# Tuning a minibinder against a DUF4440 protein

The target is a DUF4440 domain-containing protein from Gammaproteobacteria, possibly just one domain of it. The site in question spans helices, strands and loops, and mixes charged, polar and hydrophobic side chains.

Target sequence: MLLETLIALERSLHAEKRKDAGWLDAILHADFHEITRSGTAVSRAETLSALINDPVHQPIAGTDYQLVTVAPSHALLHYRSDNQDGTRSTLRTSYWVMNDASRWQLFFHQGTPAAEC

Starting minibinder, 64 residues: GRRWRRPPRTREELEEYMADELRATYRELKRVYDAMPDKGSEEGRLLKALLSLMLDIIIAYDRR

Folding the sequences together gives this model.
Amino acid sequence: MLLETLIALERSLHAEKRKDAGWLDAILHADFHEITRSGTAVSRAETLSALINDPVHQPIAGTDYQLVTVAPSHALLHYRSDNQDGTRSTLRTSYWVMNDASRWQLFFHQGTPAAEC
Amino acid sequence: GRRWRRPPRTREELEEYMADELRATYRELKRVYDAMPDKGSEEGRLLKALLSLMLDIIIAYDRR
Repeated sequence: MLLETLIALERSLHAEKRKDAGWLDAILHADFHEITRSGTAVSRAETLSALINDPVHQPIAGTDYQLVTVAPSHALLHYRSDNQDGTRSTLRTSYWVMNDASRWQLFFHQGTPAAEC
Repeated sequence: GRRWRRPPRTREELEEYMADELRATYRELKRVYDAMPDKGSEEGRLLKALLSLMLDIIIAYDRR
């Protein structure tokens, strides 16, 4: 149940249907930040801008989802992503927190290029 | 920083080359912008707009 919920939320950030800026603003925690697979530290405002203004939208495929519940309102979602052609494999971790309105928000994301084999 | 130059042979190599060049150029222009005495000038606002666009592209590529 929780795993499926967080997978669906995670996939919404990779979907082409992120035209709803209100949805993005609701799903990203006020203190959201991330580190990209190339090692770039990125703020909430920078992520919002990039998601909204992405001139080259290429979907990625997520597999091997694993959930770790650190506490009832704190969860880590680990997964592997690949481009459609199997390139740019990335190990990803998203830190999800439940807010006072009982909604999950993304607090932190990090991608690391996957090691060979 | 590559030790040698050869044209990209694949789409993936081309994309990585372009992303590396964009990141390097962004860093240089950011340094110029940060040193500007009047960031509110027309020139400052235009350079900030360019930097914002470049960063959007860099982040989008890194997210893939």

All structures and binding effects here are computed, not measured. Each round makes substitutions in the best binder so far, which I call the baseline. Residues belong to the binder unless I assign them to the target.

## Round 1: p.Arg64Val

Arg64 ends the chain, and its partners are unknown because the starting binder cannot be placed reliably. Once p.Arg64Val is in the sequence, predicted affinity is about unchanged. Placement remains uncertain, and Arg64 stays.

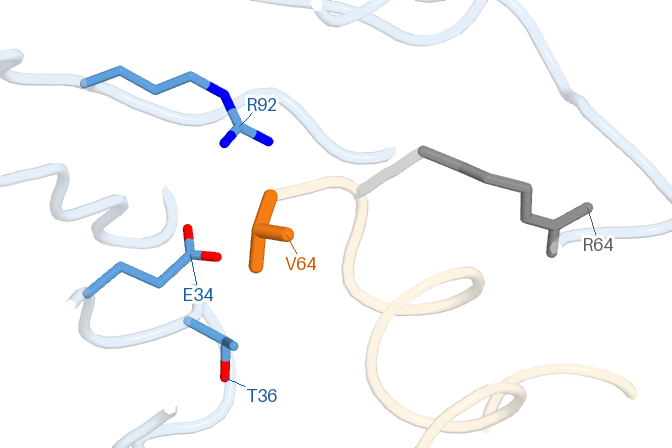
p.Arg64Val near target Glu34, Thr36 and Arg92 (blue), with the old side chain (gray) overlaid on the pose of the new one (orange). The close-ups each come from a single predicted structure, whose polar contacts are dashed; some don't hold up in repeat predictions, and the text doesn't count them.

## Round 2: p.Glu16Ser/p.Leu55Tyr/p.Asp56Leu/p.Ala60His

Glu16 lies in helix 1 and the others in helix 3, all without assignable contacts. Here's my read on the prediction: probably a loss in affinity. With no dependable pose, I can't single out a cause.

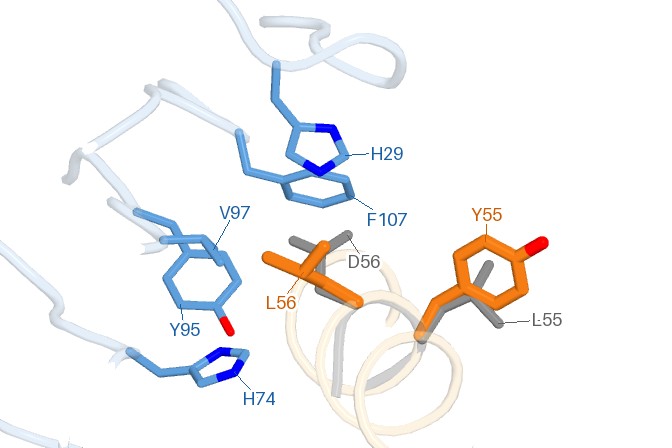
p.Asp56Leu and p.Leu55Tyr overlaid in the variant's pose, with target His29, His74, Tyr95, Val97 and Phe107.

## Round 3: p.Asp62Gln

Asp62, in helix 3, also has no known partners. As a variant of the baseline, p.Asp62Gln is a weaker predicted binder. The charge or the shorter side chain may matter, but neither design docks clearly enough to tell.

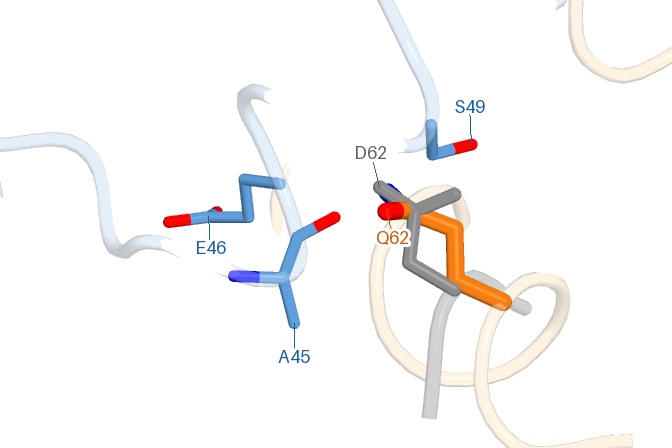
p.Asp62Gln overlaid in the variant's pose, with target Ala45, Glu46 and Ser49.

## Round 4: p.Arg11His

Arg11 sits in helix 1, its contacts undetermined. Set against the baseline, the variant's computed binding is judged roughly equivalent. His11 makes no lasting target contact and is not kept.

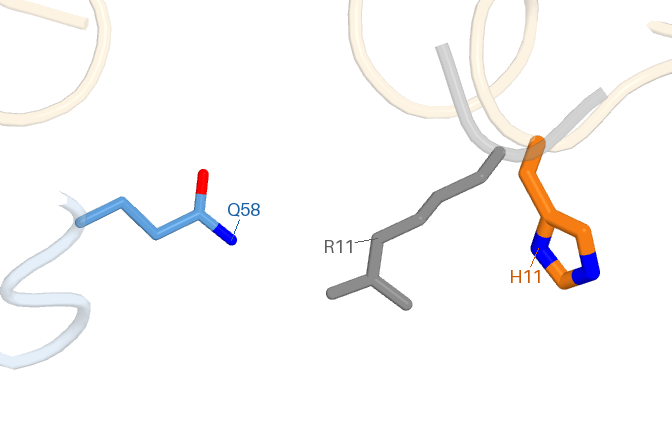
p.Arg11His with target Gln58.

## Round 5: p.Arg6His

Arg6 belongs to the N-terminal loop, again without known partners. With p.Arg6His, the binder is predicted to bind more strongly, and this becomes the baseline. His6 has no consistent hold on the target, so contacts don't explain the gain.

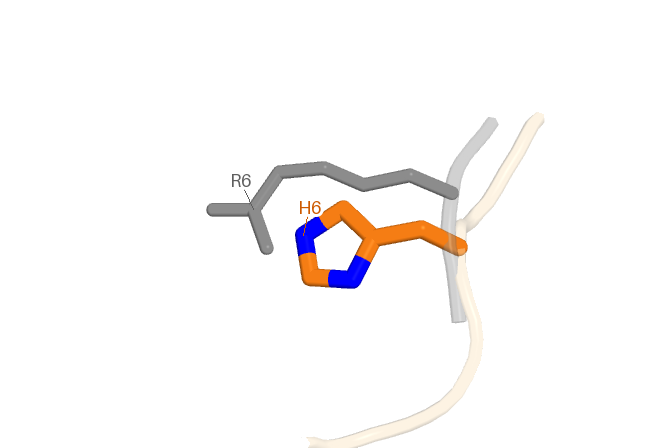
p.Arg6His, with no target residue close enough to draw.

## Round 6: p.Tyr17Trp/p.Ala19Met

Neither Tyr17, in a loop, nor Ala19, in helix 2, touches the target steadily. One would expect this variant to bind more weakly than the baseline. Both side chains grow and the pose becomes unreliable, for no evident interface reason.

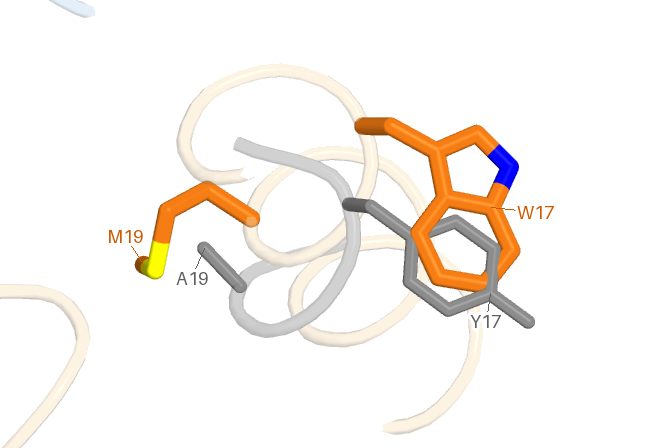
p.Tyr17Trp/p.Ala19Met, with no target residue in drawing range.

## Round 7: p.Tyr17Trp/p.Met18Ser/p.Arg23Tyr/p.Leu46Arg

Arg23 in helix 2 grazes target Ser38, while loop residues Tyr17 and Met18 and helix 3's Leu46 have no regular partners. Once these substitutions are in, predicted affinity is much higher, and all four carry forward.

Tyr23 rests against target Ser38 and hydrogen-bonds to target Arg88; the other three still make no steady contact. Elsewhere, Asp62 gains a hydrogen bond to target Thr36, packing with target Arg37 and a salt bridge to target Arg88. Glu12 and Asp56 lose packing with target Thr87 and Asn53, respectively, and Tyr61 loses a hydrogen bond to target Arg88. Better seating of Asp62 may explain the gain, though no single substitution can take credit.

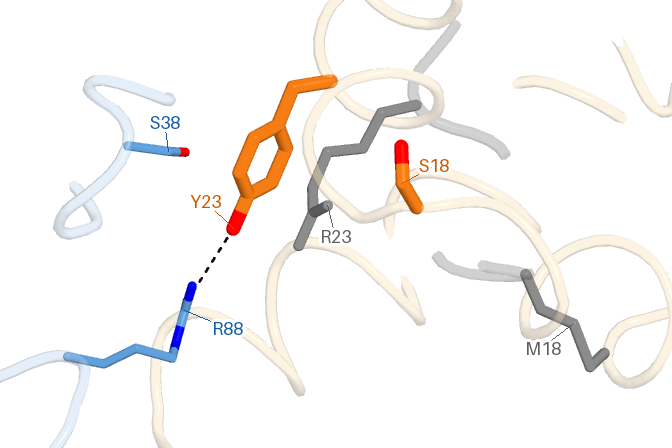
p.Arg23Tyr and p.Met18Ser overlaid in the variant's pose, with target Ser38 and Arg88.

## Round 8: p.Ala60Arg/p.Asp62Glu

Ala60 lies against target Asp54. Asp62 hydrogen-bonds to target Thr36 and Ser38, pairs with target Arg88, and reaches target Arg92 through its backbone. My read on the modelling: probably a large loss in affinity. No reliable pose remains. Glutamate keeps the charge but may be too long for this polar network, or arginine may crowd alanine's spot.

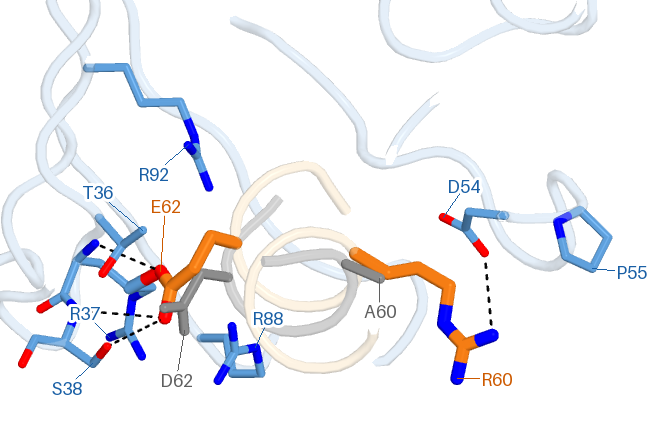
p.Ala60Arg/p.Asp62Glu with target Thr36, Ser38, Asp54, Arg88 and Arg92.

## Round 9: p.Leu55Ser

Leu55 leans on target Glu46 from helix 3. As a variant of the baseline, p.Leu55Ser is predicted to be a far weaker binder. Serine only brushes that glutamate, suggesting that leucine's nonpolar bulk, and perhaps its preference for helices, matters here.

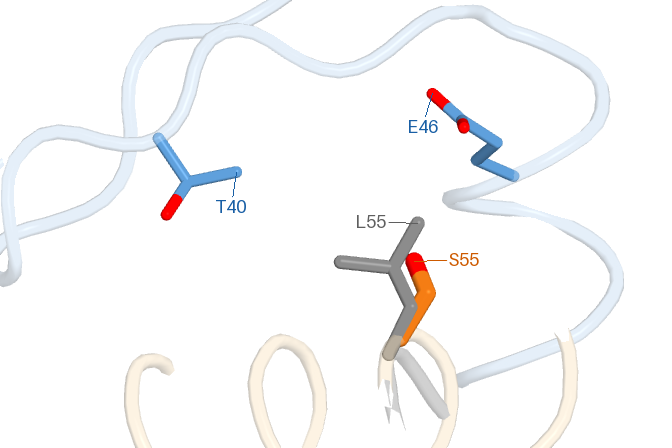
p.Leu55Ser with target Thr40 and Glu46.

## Round 10: p.Tyr23Lys/p.Leu55Arg

Tyr23 contacts target Ser38 and Arg88, and Leu55 covers target Glu46. Compared with the baseline, this variant's computed binding is judged far worse.

Lys23 hydrogen-bonds to target Ser38, while Arg55 forms a salt bridge with target Glu46 and bonds to the backbone of target Ala41. However, Asp62 loses its salt bridge to target Arg88, and Glu15 approaches the like-charged target Asp54. Those costs plausibly outweigh the new bonds.

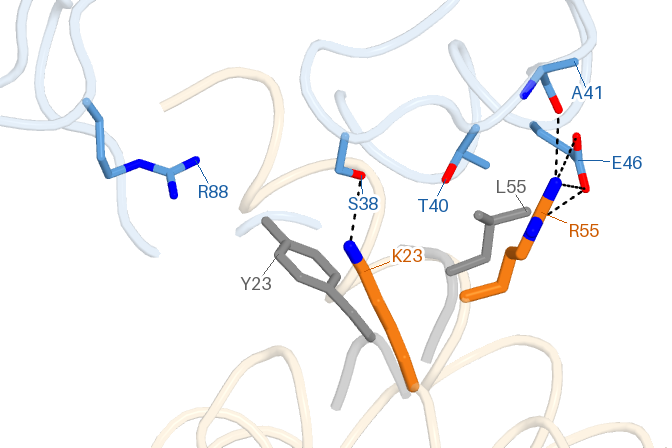
p.Tyr23Lys/p.Leu55Arg with target Ser38, Ala41, Glu46 and Arg88.

## Round 11: p.Asp56Pro

Asp56 hydrogen-bonds to target Ser49 and Asn53 and to the backbone of target Ala50. Given p.Asp56Pro, the binder is expected to bind much less strongly. Pro56 retains only packing with target Ala50. Proline cannot replace those bonds, and its missing backbone NH probably strains helix 3.

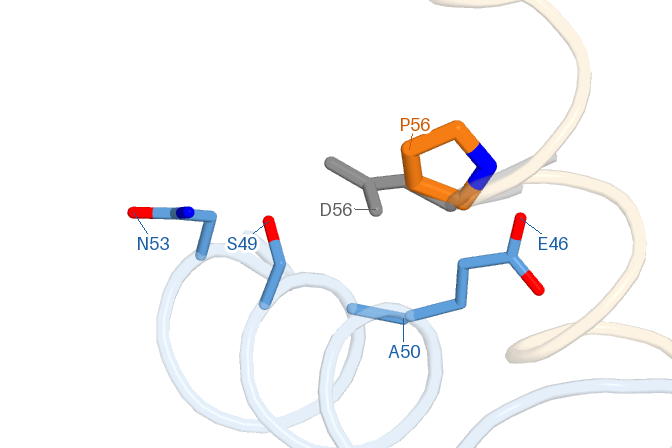
p.Asp56Pro with target Glu46, Ser49, Ala50 and Asn53.

## Round 12: p.Arg63Gln

Arg63, in helix 3, touches target His14 and forms a salt bridge with target Glu34. One would expect the variant to bind about as tightly as the baseline. Gln63 hydrogen-bonds to the same glutamate, so a neutral donor seems sufficient. Arg63 stays.

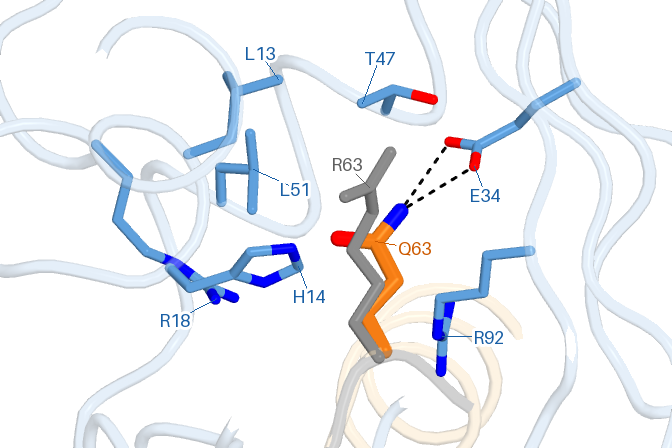
p.Arg63Gln with target His14, Glu34 and their neighbours.

## Round 13: p.Asp62Tyr

Asp62 nestles among target Thr36, Arg37, Ser38 and Arg88. Once tyrosine replaces it, modelled affinity is far lower. The binder loses its defined placement, probably because a large neutral ring cannot mimic a compact carboxylate.

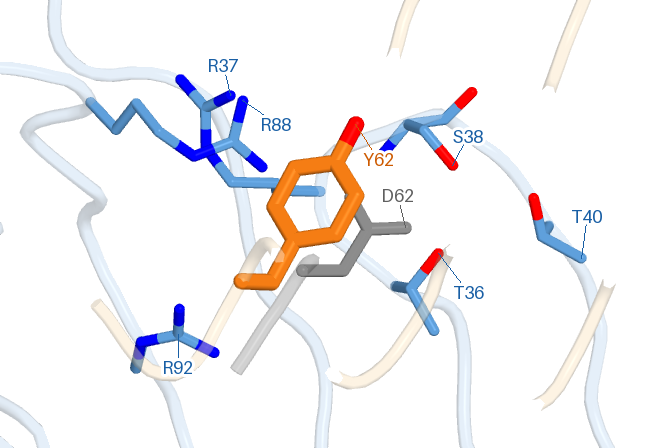
p.Asp62Tyr laid onto the baseline pose, with target Thr36, Arg37, Ser38 and Arg88.

## Round 14: p.Leu55Ile/p.Asp56Asn/p.Ile59Lys/p.Arg64Lys

Leu55 meets target Glu46, Asp56 bonds to target Ser49 and Asn53, and Ile59 fits against target Val42, Glu46 and Ala50. Arg64 pairs with target Asp54 and touches target Val56. Here's my read on the prediction: probably a steep loss in affinity.

Ile55 adds contact with target Val42, but Asn56 hydrogen-bonds only to target Ser49. Lys59 and Lys64 form salt bridges with target Glu34 and Glu10, respectively, while Arg63 loses its own. Burying lysine in isoleucine's place may be costly, although that change is not isolated.

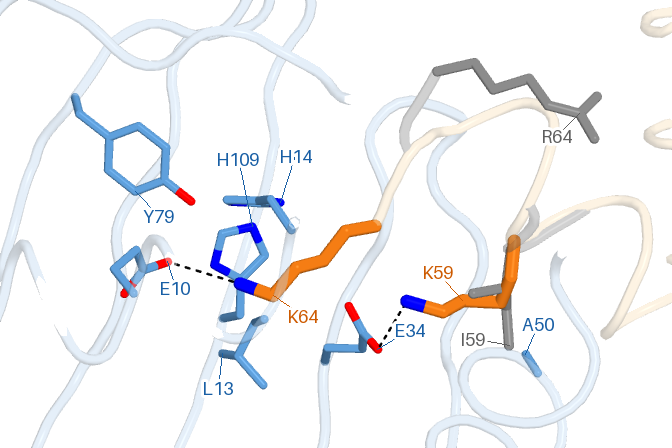
p.Arg64Lys and p.Ile59Lys overlaid in the variant's pose, with target Glu10, His14, Glu34 and Ala50.

## Round 15: p.Ile59Tyr/p.Arg63Ala

Ile59 sits against target Val42, Glu46 and Ala50, and Arg63 pairs with target Glu34. Against the baseline, the variant's computed binding is judged worse. Tyr59 packs more broadly and hydrogen-bonds to target Glu34, while Ala63 offers only a backbone bond to target Arg92. The extra packing apparently fails to repay the salt bridges lost at positions 63 and 64.

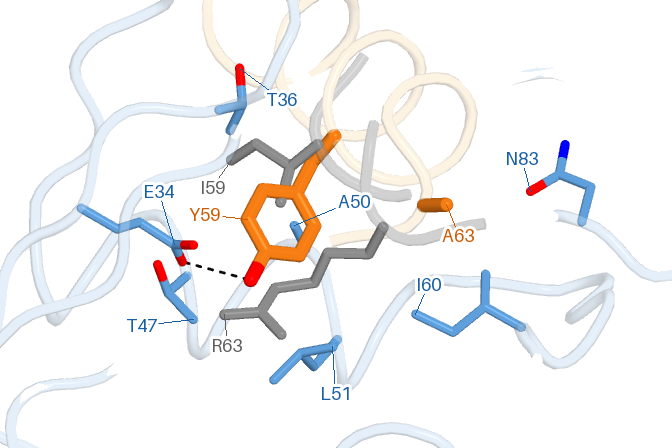
p.Ile59Tyr/p.Arg63Ala with target Glu34, Thr36, Thr47, Ala50 and Leu51.

## Round 16: p.Asp62Trp

Asp62 engages the hydroxyl-bearing target Thr36 and Ser38 and the positive target Arg88. With tryptophan there, the binder is predicted to bind far less strongly. No trustworthy pose emerges, which fits a need for both small size and negative charge.

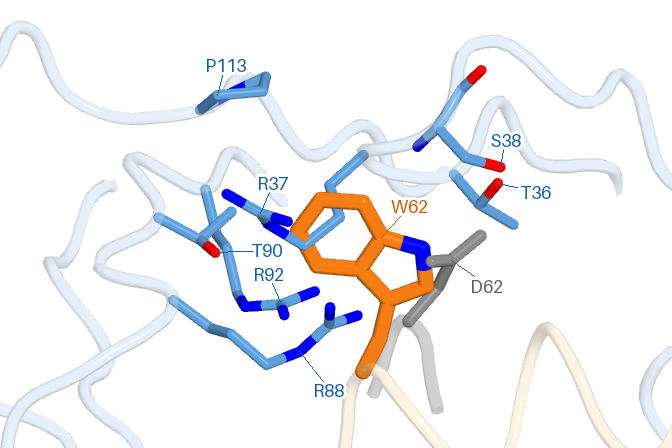
p.Asp62Trp laid onto the baseline pose, with target Thr36, Ser38, Arg88 and Arg92.

## Round 17: p.Tyr61Val

Tyr61, in helix 3, hydrogen-bonds through its backbone to target Arg88. One would expect p.Tyr61Val to bind more weakly than the baseline. Val61 hardly reaches that arginine, and Asp62 loses packing with target Ser38. Beta-branched valine may shift the end of the helix, disturbing even a backbone contact.

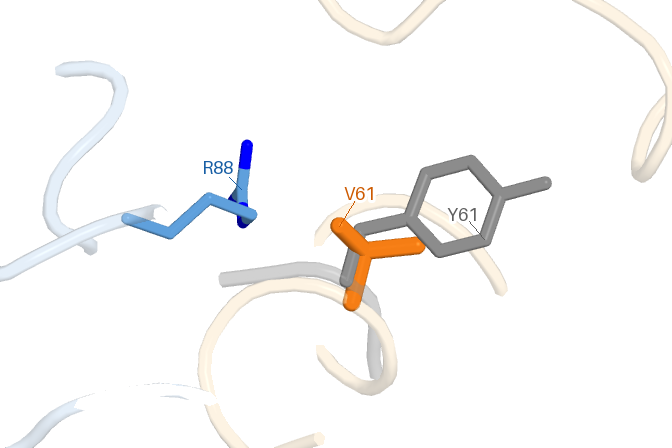
p.Tyr61Val with target Arg88.

## Round 18: p.Tyr23Arg/p.Leu53Lys

Tyr23 touches target Ser38 and Arg88, while Leu53 in helix 3 has no steady partner. Once both are replaced, predicted affinity is lower. Arg23 still meets target Ser38 and Lys53 finds no partner, but Asp62's salt bridge to target Arg88 disappears. As in round 10, a positive residue at 23 may repel that arginine.

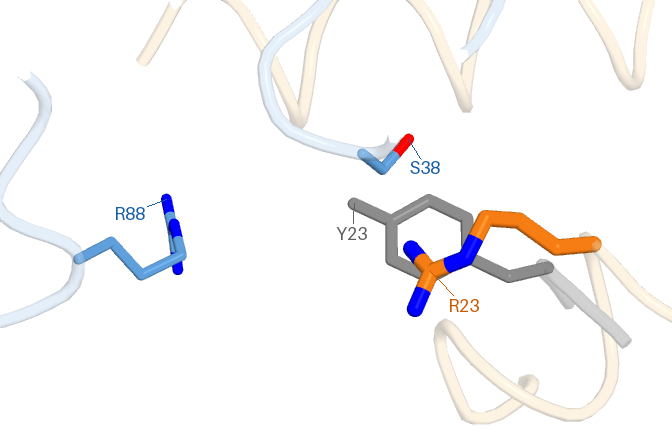
p.Tyr23Arg with target Ser38 and Arg88.

## Round 19: p.Pro7Leu/p.Ala19Met

Neither loop residue Pro7 nor helix 2's Ala19 contacts the target consistently. As a variant of the baseline, this is a stronger predicted binder, and both substitutions are kept.

Neither new residue makes steady contact, so the effect is presumably indirect. Tyr61 gains packing and a hydrogen bond with target Arg88, and Arg63 bonds to target His14. Meanwhile, Tyr23 loses its bond to target Arg88, and Asp62 its packing with target Ser38. Met19 also features in round 6, a reminder that a combined result says little about each member.

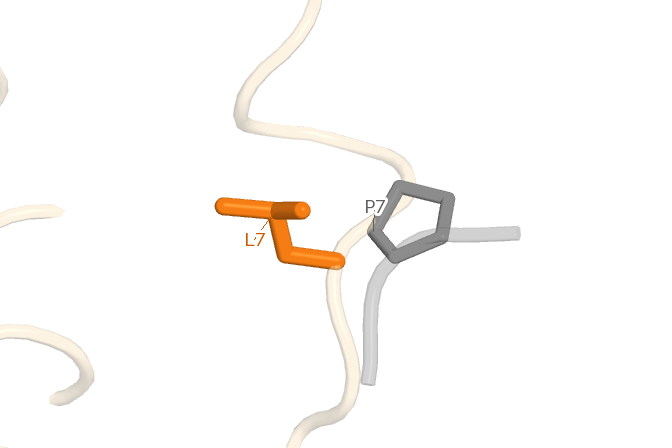
p.Pro7Leu, with no target residue near enough to show.

## The resulting design

The round 19 variant is best overall, with predicted binding far better than the start. It carries p.Arg6His/p.Pro7Leu/p.Tyr17Trp/p.Met18Ser/p.Ala19Met/p.Arg23Tyr/p.Leu46Arg.

Final sequence: GRRWRHLPRTREELEEWSMDELYATYRELKRVYDAMPDKGSEEGRRLKALLSLMLDIIIAYDRR

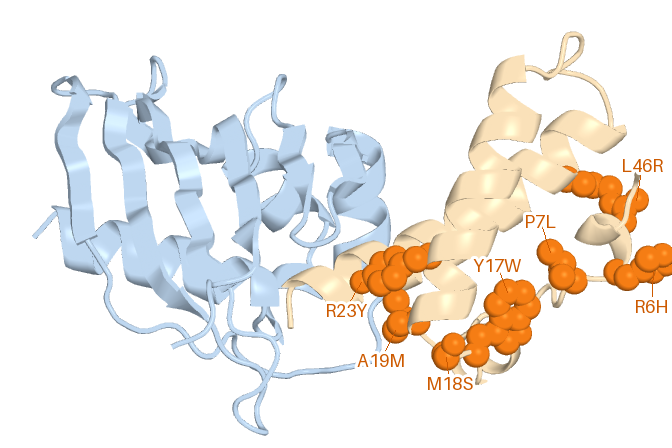
The final complex, with the target pale blue, the binder pale orange and side chains changed from the start as orange spheres.

## What this target wants

The predictions favor an interface carried by helix 3. Aspartate at 62, bonding to target Thr36 and Ser38, has the best support, since every variant replacing it fares worse. They also favor aliphatic Leu55 and Ile59 against target Val42 and Glu46, and Asp56 bonding to target Ser49 and Asn53, though Ile59 is never tested alone.

Around that core, the favored design places Tyr61 by target Arg88, Tyr23 by target Ser38 and Arg64 by target Asp54, the last two supported only by combined substitutions. Position 63 accepts arginine or glutamine as a hydrogen-bond donor to target Glu34.

The predictions argue against larger residues at 62, serine at 55, proline at 56 and valine at 61. More tentatively, they disfavor positive charges at 23, 55 and 59, even where a new salt bridge forms.